User: What surface does this antibody Fv cover on its target, the bacterial phosphocarrier protein HPr?

Expert: It covers a glycine-rich helix face, a hydrophobic helical patch and nearby basic loop residues. All structures and outcomes here are computed, and none is measured.

User: These are the sequences, numbered sequentially along each chain.

Target: MREITYVLKAPMGLHGRPAGLLAGAAGKYKCAIEVGSPAKMVNAKRVIGVMALTLKQGNEVTMTFDGDDEEAAAAFFADFLEKNV

Starting Fv: VH: DVQLQESGPSLVKPSQTLSLTCSVTGDSVESDIWSWIRKFPGNRLEYMGFVADEGKPYYNPSLKSRISITRDTSKNQYYLDLNSVTTEDTATYYCANYEIDYWGQGTLVTVSA VL: DIVLTQSPATLSVTPGNSVSLSCRASQSVIAQLHWYQQKSHESPRLLIKYSDQLDSGIPSRFSGSGSGTDFTLSINSVETEDFGMYFCQQELSPPLTFGGGTKLEIK

The predicted pose of the binder on its target:
């Protein structure tokens, strides 16, 4: 299992288009991917769950990756978070 | 296993509020995200919205001025209220879990005078 | 809203033959497209998630393919229990939307 953390910098946090892009990209990987905070982690592949997190600018987001392609997924999402949120 | 069951009136008059209950067993309504979906005559499905734990509900913009989705954790239930209904709101209403892979049996609500 | 257009609206098939059902999105949904089956008087049942991933317990004669805007559900050697409605659903952009459905019926 791999884990990454990132402090959200986007003014609106993880809402709207970034939520859809995150879920869409996560859906391409076979590993289990979760996103959220220590209090609540949700399936990153489901846009409903990502929207329900209500993470805002300045909040720390955690992603976890567990499965065969976890290394590739973790590398991709580390870059994704920097570029999109 | 999670089970969901819709309940409420089968007939509602125009301009009234349609109120439905979803009873959840096998999971806590507090710990997940819960959806309402309806199927119109002619087989068109519409995602209506969800309610999350402590979070804001989400409503389909087409319904946002008329819809309310709430929950009662002590009863392990969540609710749909749809205001000011017309005959166009006649549909089978389903509750569903977060992943939309567990559905209730559906309840037909007819709106007519 | 992302519009999903399913074709054909009705598909008549003799059991044992294979069929393909089409779903076209008005804009890219990447791979965030799911397929549901609904038989008469039943709730929808999830068949395929994320375009091509067979849900647990679904017979292997079902398969999915596609990405972007064009998606296909295939049923190899249709069985009598497969007749009913089939819906695609996108989960990329809220609001979540469903296609208009394809009715699979006995020829």
């Amino acid at each position: 299992m791999r884990e990454i953390t990132y402090v959200l910098k986007a003014p609106m946090g993880l809402h709207g288009r970034p939520a859809g892009l995150l879920a869409g990209a996560a859906g391409k990987y076979k590993c289990a991917i979760e996103v959220g905070s220590p209090a609540k982690m949700v399936n990153a592949k489901r846009v409903i769950g990502v929207m329900a997190l209500t993470l805002k600018q300045g909040n720390e987001v955690t992603m976890t990756f567990d499965g065969d392609d976890e290394e590739a997924a973790a590398a991709f999402f580390a870059d994704f978070l920097e570029k999109n949120v | 296993d999670v089970q969901l069951q819709e309940s409420g009136p089968s007939l509602v008059k125009p301009s009234q509020t349609l109120s439905l209950t979803c009873s959840v067993t096998g999971d806590s309504v507090e710990s997940d995200i819960w959806s309402w979906i309806r199927k119109f005559p002619g087989n068109r499905l519409e995602y209506m919205g969800f309610v999350a734990d402590e979070g804001k509900p989400y409503y389909n913009p087409s319904l946002k001025s008329r819809i309310s989705i709430t929950r009662d954790t002590s009863k392990n239930q969540y609710y749909l209220d749809l205001n000011s209904v017309t005959t166009e709101d006649t549909a089978t209403y389903y509750c569903a879990n977060y992943e939309i892979d567990y559905w209730g049996q559906g309840t037909l609500v007819t709106v007519s005078a | 809203d992302i519009v999903l257009t399913q074709s054909p609206a009705t598909l008549s098939v003799t059991p044992g033959n294979s069929v393909s059902l089409s779903c076209r999105a008005s804009q890219s949904v990447i791979a965030q497209l799911h397929w549901y089956q609904q038989k008469s008087h039943e709730s929808p049942r999830l068949l395929i998630k994320y375009s091509d991933q067979l849900d647990s317990g679904i017979p292997s004669r079902f398969s999915g393919s596609g990405s972007g805007t064009d998606f296909t559900l295939s049923i190899n050697s249709v069985e009598t229990e497969d007749f009913g409605m089939y819906f695609c659903q996108q989960e990329l952009s809220p609001p979540l939307t469903f296609g208009g459905g394809t009715k699979l019926e006995i020829k």

What does the first trial, VL S93→R, do?

Expert: S93 has no stable target contact, and the variant ranks about level with the start, which remains the baseline. The arginine lands near target R17, a like charge that probably offers nothing.

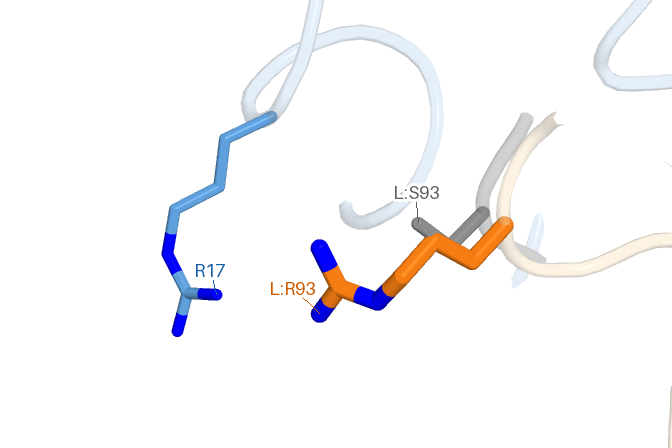
VL S93→R beside target R17, with the old side chain gray, the new one orange and target residues blue. Dashes in these pictures mark polar contacts in a single prediction; the text counts only contacts that most of the models share.

User: And VH I33→L?

Expert: I33 rests against target I48 and A52. The ranking hardly moves, so isoleucine stays. Leucine keeps only A52, while VH Y98 and E99 gain hydrogen bonds, which may compensate.

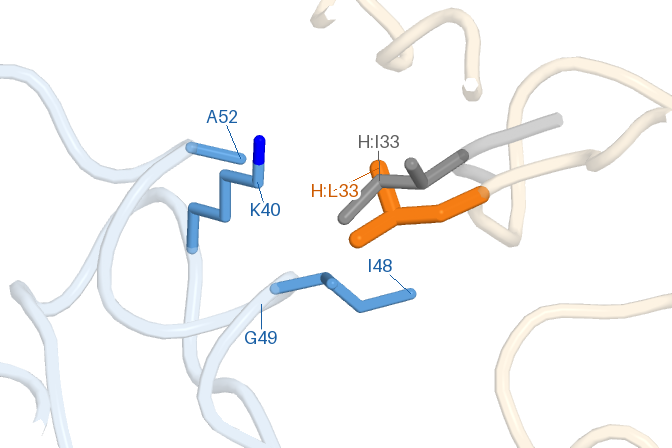
VH I33→L with target K40, I48, G49 and A52.

User: What about VH D53→Q, Y58→F and Y98→W with VL E91→Q?

Expert: D53 and E91 form salt bridges with target K40 and R46, Y58 touches M51, and Y98 lies across N43, R46, I48 and G49. This set ranks far worse, with no reliable pose. Neutralizing both acids could be costly on a basic surface, but no mutation is isolated.

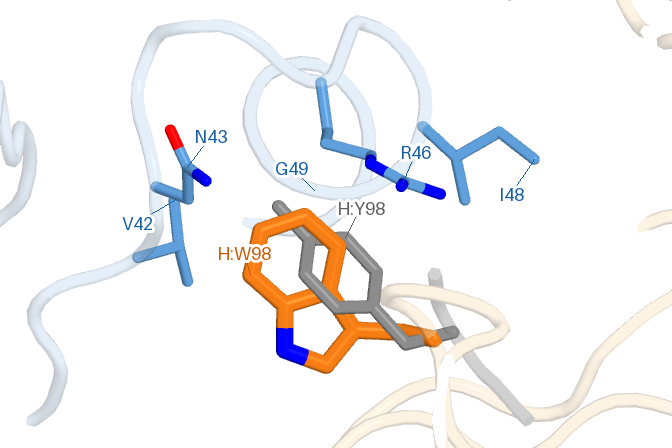
VH Y98→W with target N43, R46, I48 and G49.

User: Next is VH Y58→T with VL Y50→I, E91→D and L96→Q.

Expert: On the target, Y58 meets M51, Y50 hydrogen-bonds to the K45 backbone, E91 pairs with R46, and L96 touches I48. The variant comes out behind, and its placement is uncertain. A shorter acid or lost hydrophobic packing might be responsible.

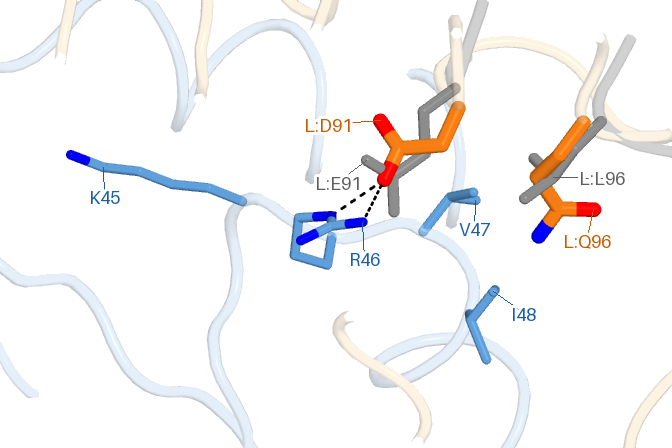
VL E91→D and L96→Q with target K45, R46, V47 and I48.

User: How about VH Y98→E and E99→A with VL I30→F and L92→V?

Expert: Y98 spans target N43, R46, I48 and G49, and E99 pairs with R46. I30 touches G24 and K28, and L92 touches G20. Together they rank better and become the baseline. E98 lies against R46 and hydrogen-bonds to the G49 backbone, while A99 only grazes R46. F30 covers G24, and V92 keeps G20. The relocated acid may suit this basic spot, though the credit belongs to the whole set.

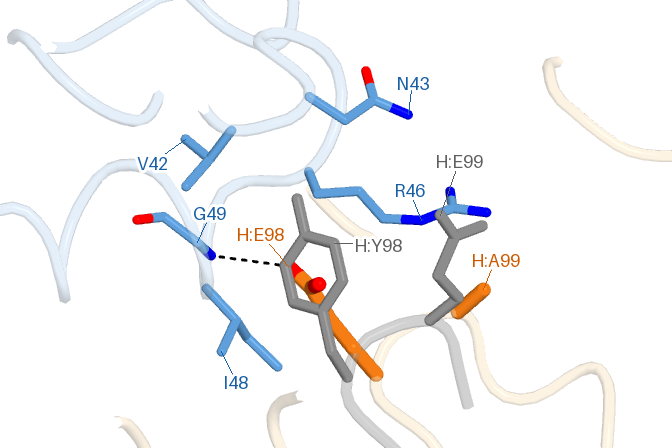
VH Y98→E and E99→A with target N43, R46, I48 and G49.

User: What happens with VL Q32→Y?

Expert: Q32 sits against target A23 and G24 and hydrogen-bonds to the backbones of A23 and K45. Tyrosine falls far behind, leaving no trustworthy pose. The ring probably cannot fit there or reproduce the amide's bonds.

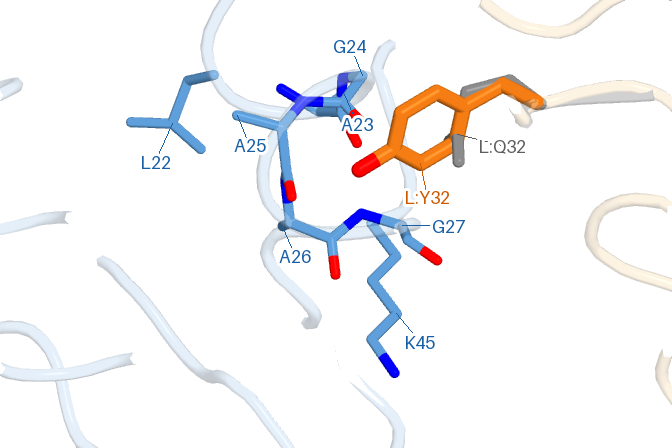
VL Q32→Y, laid onto the earlier pose, with target A23, G24, G27 and K45.

User: And VH F50→H and D53→E with VL E91→K and L96→I?

Expert: F50 and L96 both contact target I48, while D53 pairs with K40 and E91 with R46. The combination ranks far worse and cannot be placed with confidence. Lysine facing R46 is a plausible cause, as is disturbed packing around I48.

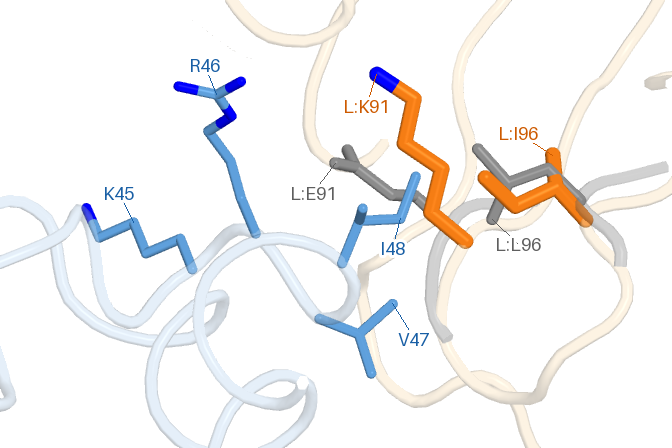
VL E91→K and L96→I with target K45, R46, V47 and I48.

User: Then VH Y58→N with VL F30→T, H34→D and V92→K?

Expert: Y58 and H34 only brush target M51 and R46, while F30 and V92 cover G24 and G20. The prediction puts this far behind, without a dependable pose. Polar groups may suit the exposed glycine face poorly, though the four effects cannot be separated.

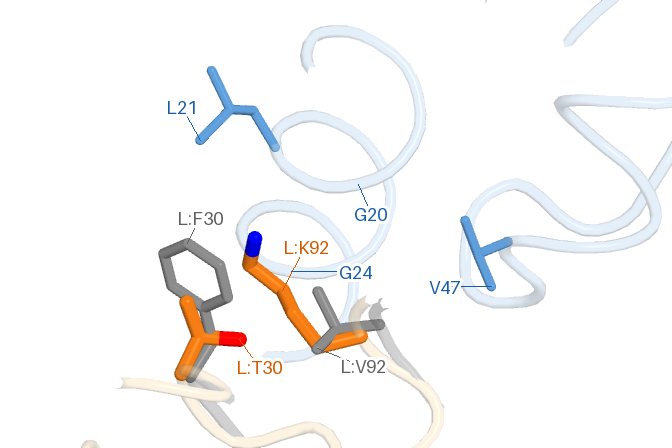
VL F30→T and V92→K, laid onto the earlier pose, with target G20, L21, G24 and V47.

User: What does VL A31→Y do?

Expert: A31 just reaches target G27. Tyrosine comes out ahead and joins the baseline. It lies against G27 and K28, probably because glycine leaves room for a ring to settle on the helix.

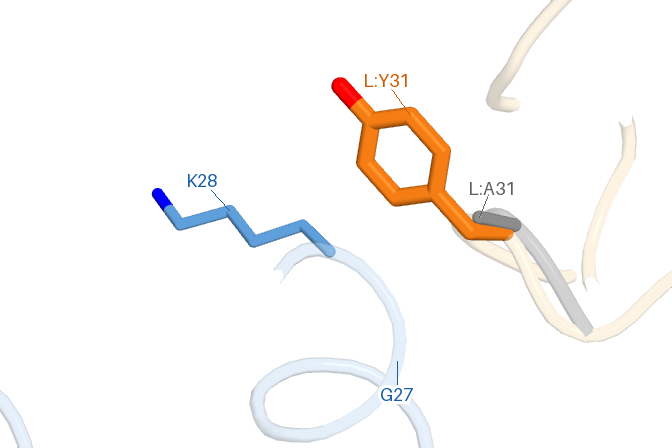
VL A31→Y with target G27 and K28.

User: And VL P94→G?

Expert: P94 contacts target V47 and M51. Glycine ranks worse, so proline stays. It loses V47 and scarcely reaches M51, suggesting that this hydrophobic patch needs a side chain to cover it.

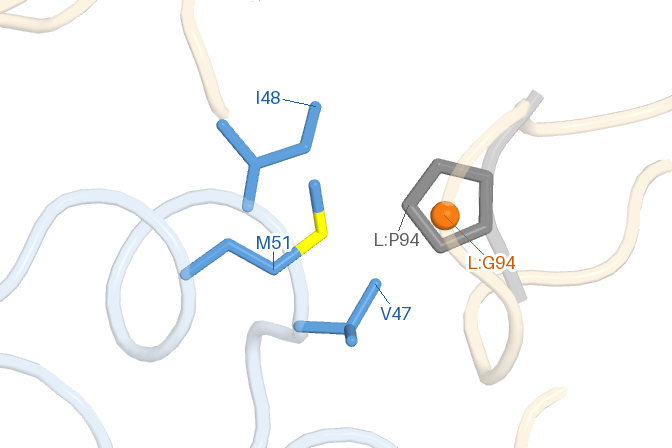
VL P94→G with target V47, I48 and M51.

User: What about VH I33→L and K56→T with VL H34→R and V92→S?

Expert: I33 touches target I48 and V92 touches G20, while K56 and H34 skim T54 and R46. This variant comes out far behind. L33 shifts to target A52, T56 loses contact, S92 only grazes the helix, and R34 approaches R46. Since L33 alone made little difference earlier, charge repulsion and weaker helix packing are likelier causes.

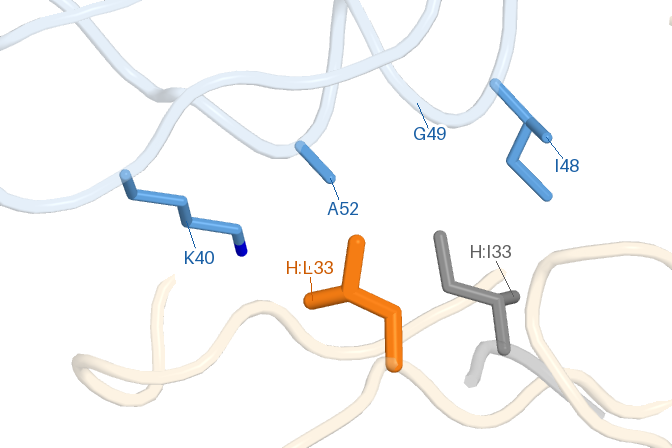
VH I33→L with target K40, I48, G49 and A52.

User: Next is VH A99→G with VL D52→I, E91→R and V92→I.

Expert: A99 grazes target R46, D52 and E91 form salt bridges with K30 and R46, and V92 meets G20. These rank far worse. G99 and I92 keep similar contacts, but I52 loses K30 and R91 sets a positive charge beside R46. The charge changes probably matter most, even though VH D32 and E98 now pair with R46.

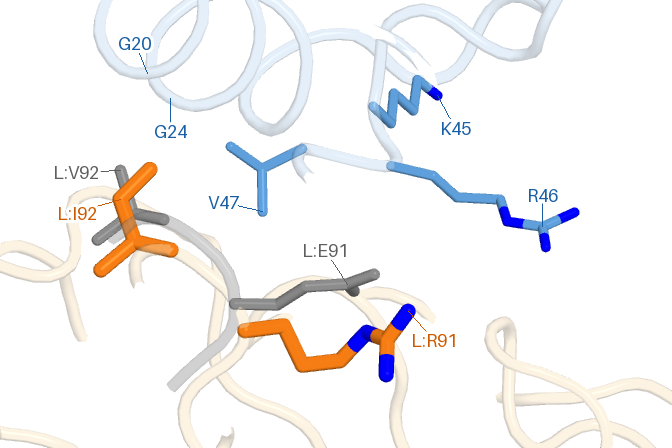
VL V92→I and E91→R with target G20, G24, R46 and V47.

User: And VL Q53→L alone?

Expert: Q53 makes only a glancing contact with target K30. Leucine lands far behind the baseline. It has no lasting contact, and elsewhere VH E98 loses its packing against R46, VL Q32 against G24 and VL V92 against G20. The local contacts do not explain so large an effect.

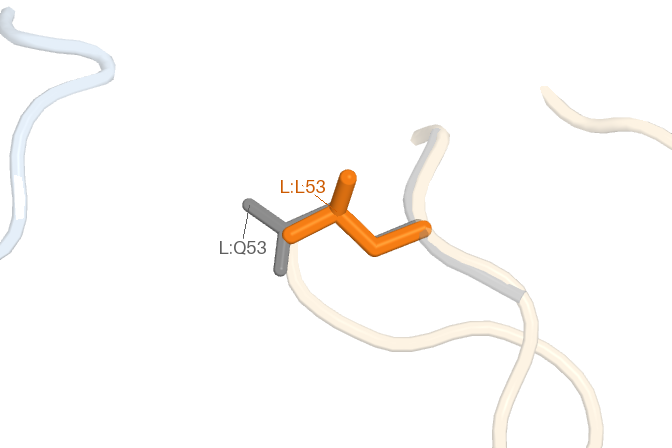
VL Q53→L, with the old binder laid onto the new pose and no target residue close enough to draw.

User: How does VL P94→V fare?

Expert: The proline sits against target V47 and M51. Valine ranks better and is carried forward. It keeps only M51, so added contacts do not explain the gain. Given the glycine result, a small hydrophobic side chain seems useful, and valine may let the loop settle more favorably.

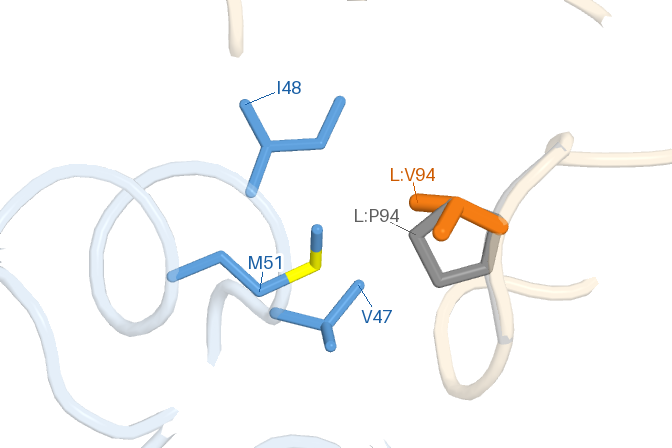
VL P94→V with target V47, I48 and M51.

User: What about VH A52→M?

Expert: VH A52 lightly touches the target's own A52. The ranking is essentially unchanged, so alanine stays. Methionine makes fuller contact, but VH D53 loses its salt bridge with target K40, perhaps cancelling the benefit.

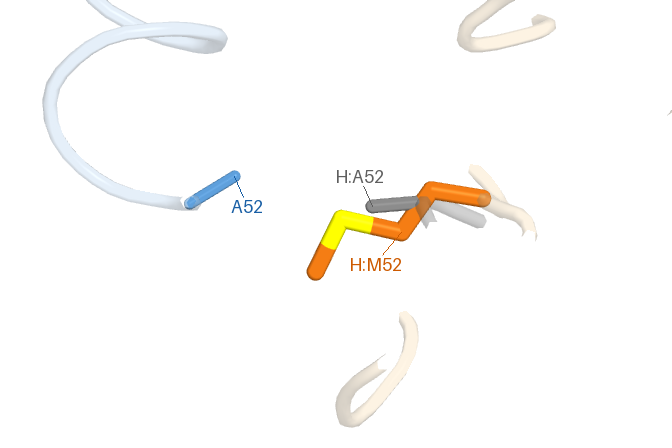
VH A52→M with target A52.

User: Which design is best overall, and what does this target want?

Expert: The best carries VH Y98→E and E99→A with VL I30→F, A31→Y, L92→V and P94→V. It ranks far better than the start, with a confident predicted interface.

Final Fv: VH: DVQLQESGPSLVKPSQTLSLTCSVTGDSVESDIWSWIRKFPGNRLEYMGFVADEGKPYYNPSLKSRISITRDTSKNQYYLDLNSVTTEDTATYYCANEAIDYWGQGTLVTVSA VL: DIVLTQSPATLSVTPGNSVSLSCRASQSVFYQLHWYQQKSHESPRLLIKYSDQLDSGIPSRFSGSGSGTDFTLSINSVETEDFGMYFCQQEVSVPLTFGGGTKLEIK

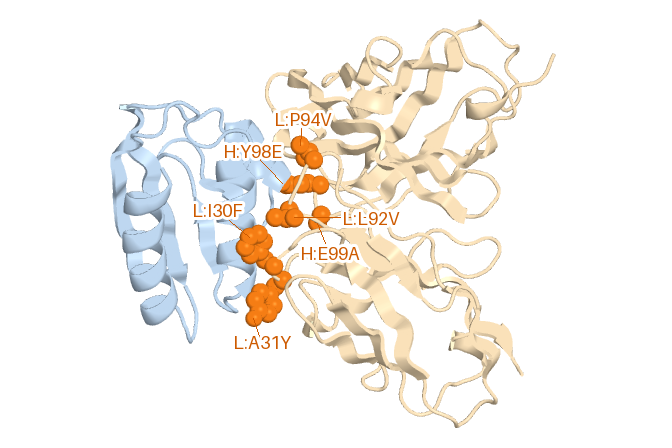
The final complex, with the target pale blue, the binder pale orange and side chains that differ from the start as orange spheres.

The predictions favor nonpolar cover for the target's glycine-rich helix: VL V92 on G20, F30 on G24 and Y31 on G27 and K28, with the VL Q32 amide bonding to the A23 and K45 backbones. Target I48 takes hydrophobic side chains from VH I33, VH F50 and VL L96, and M51 suits valine at VL 94.

They also favor acids facing the basic residues: VL E91 and VH E98 at R46, VH D53 at K40 and VL D52 at K30, although that evidence comes from grouped mutations. They disfavor tyrosine at VL 32, leucine at VL 53, glycine at VL 94 and, probably, any positive charge beside target R46.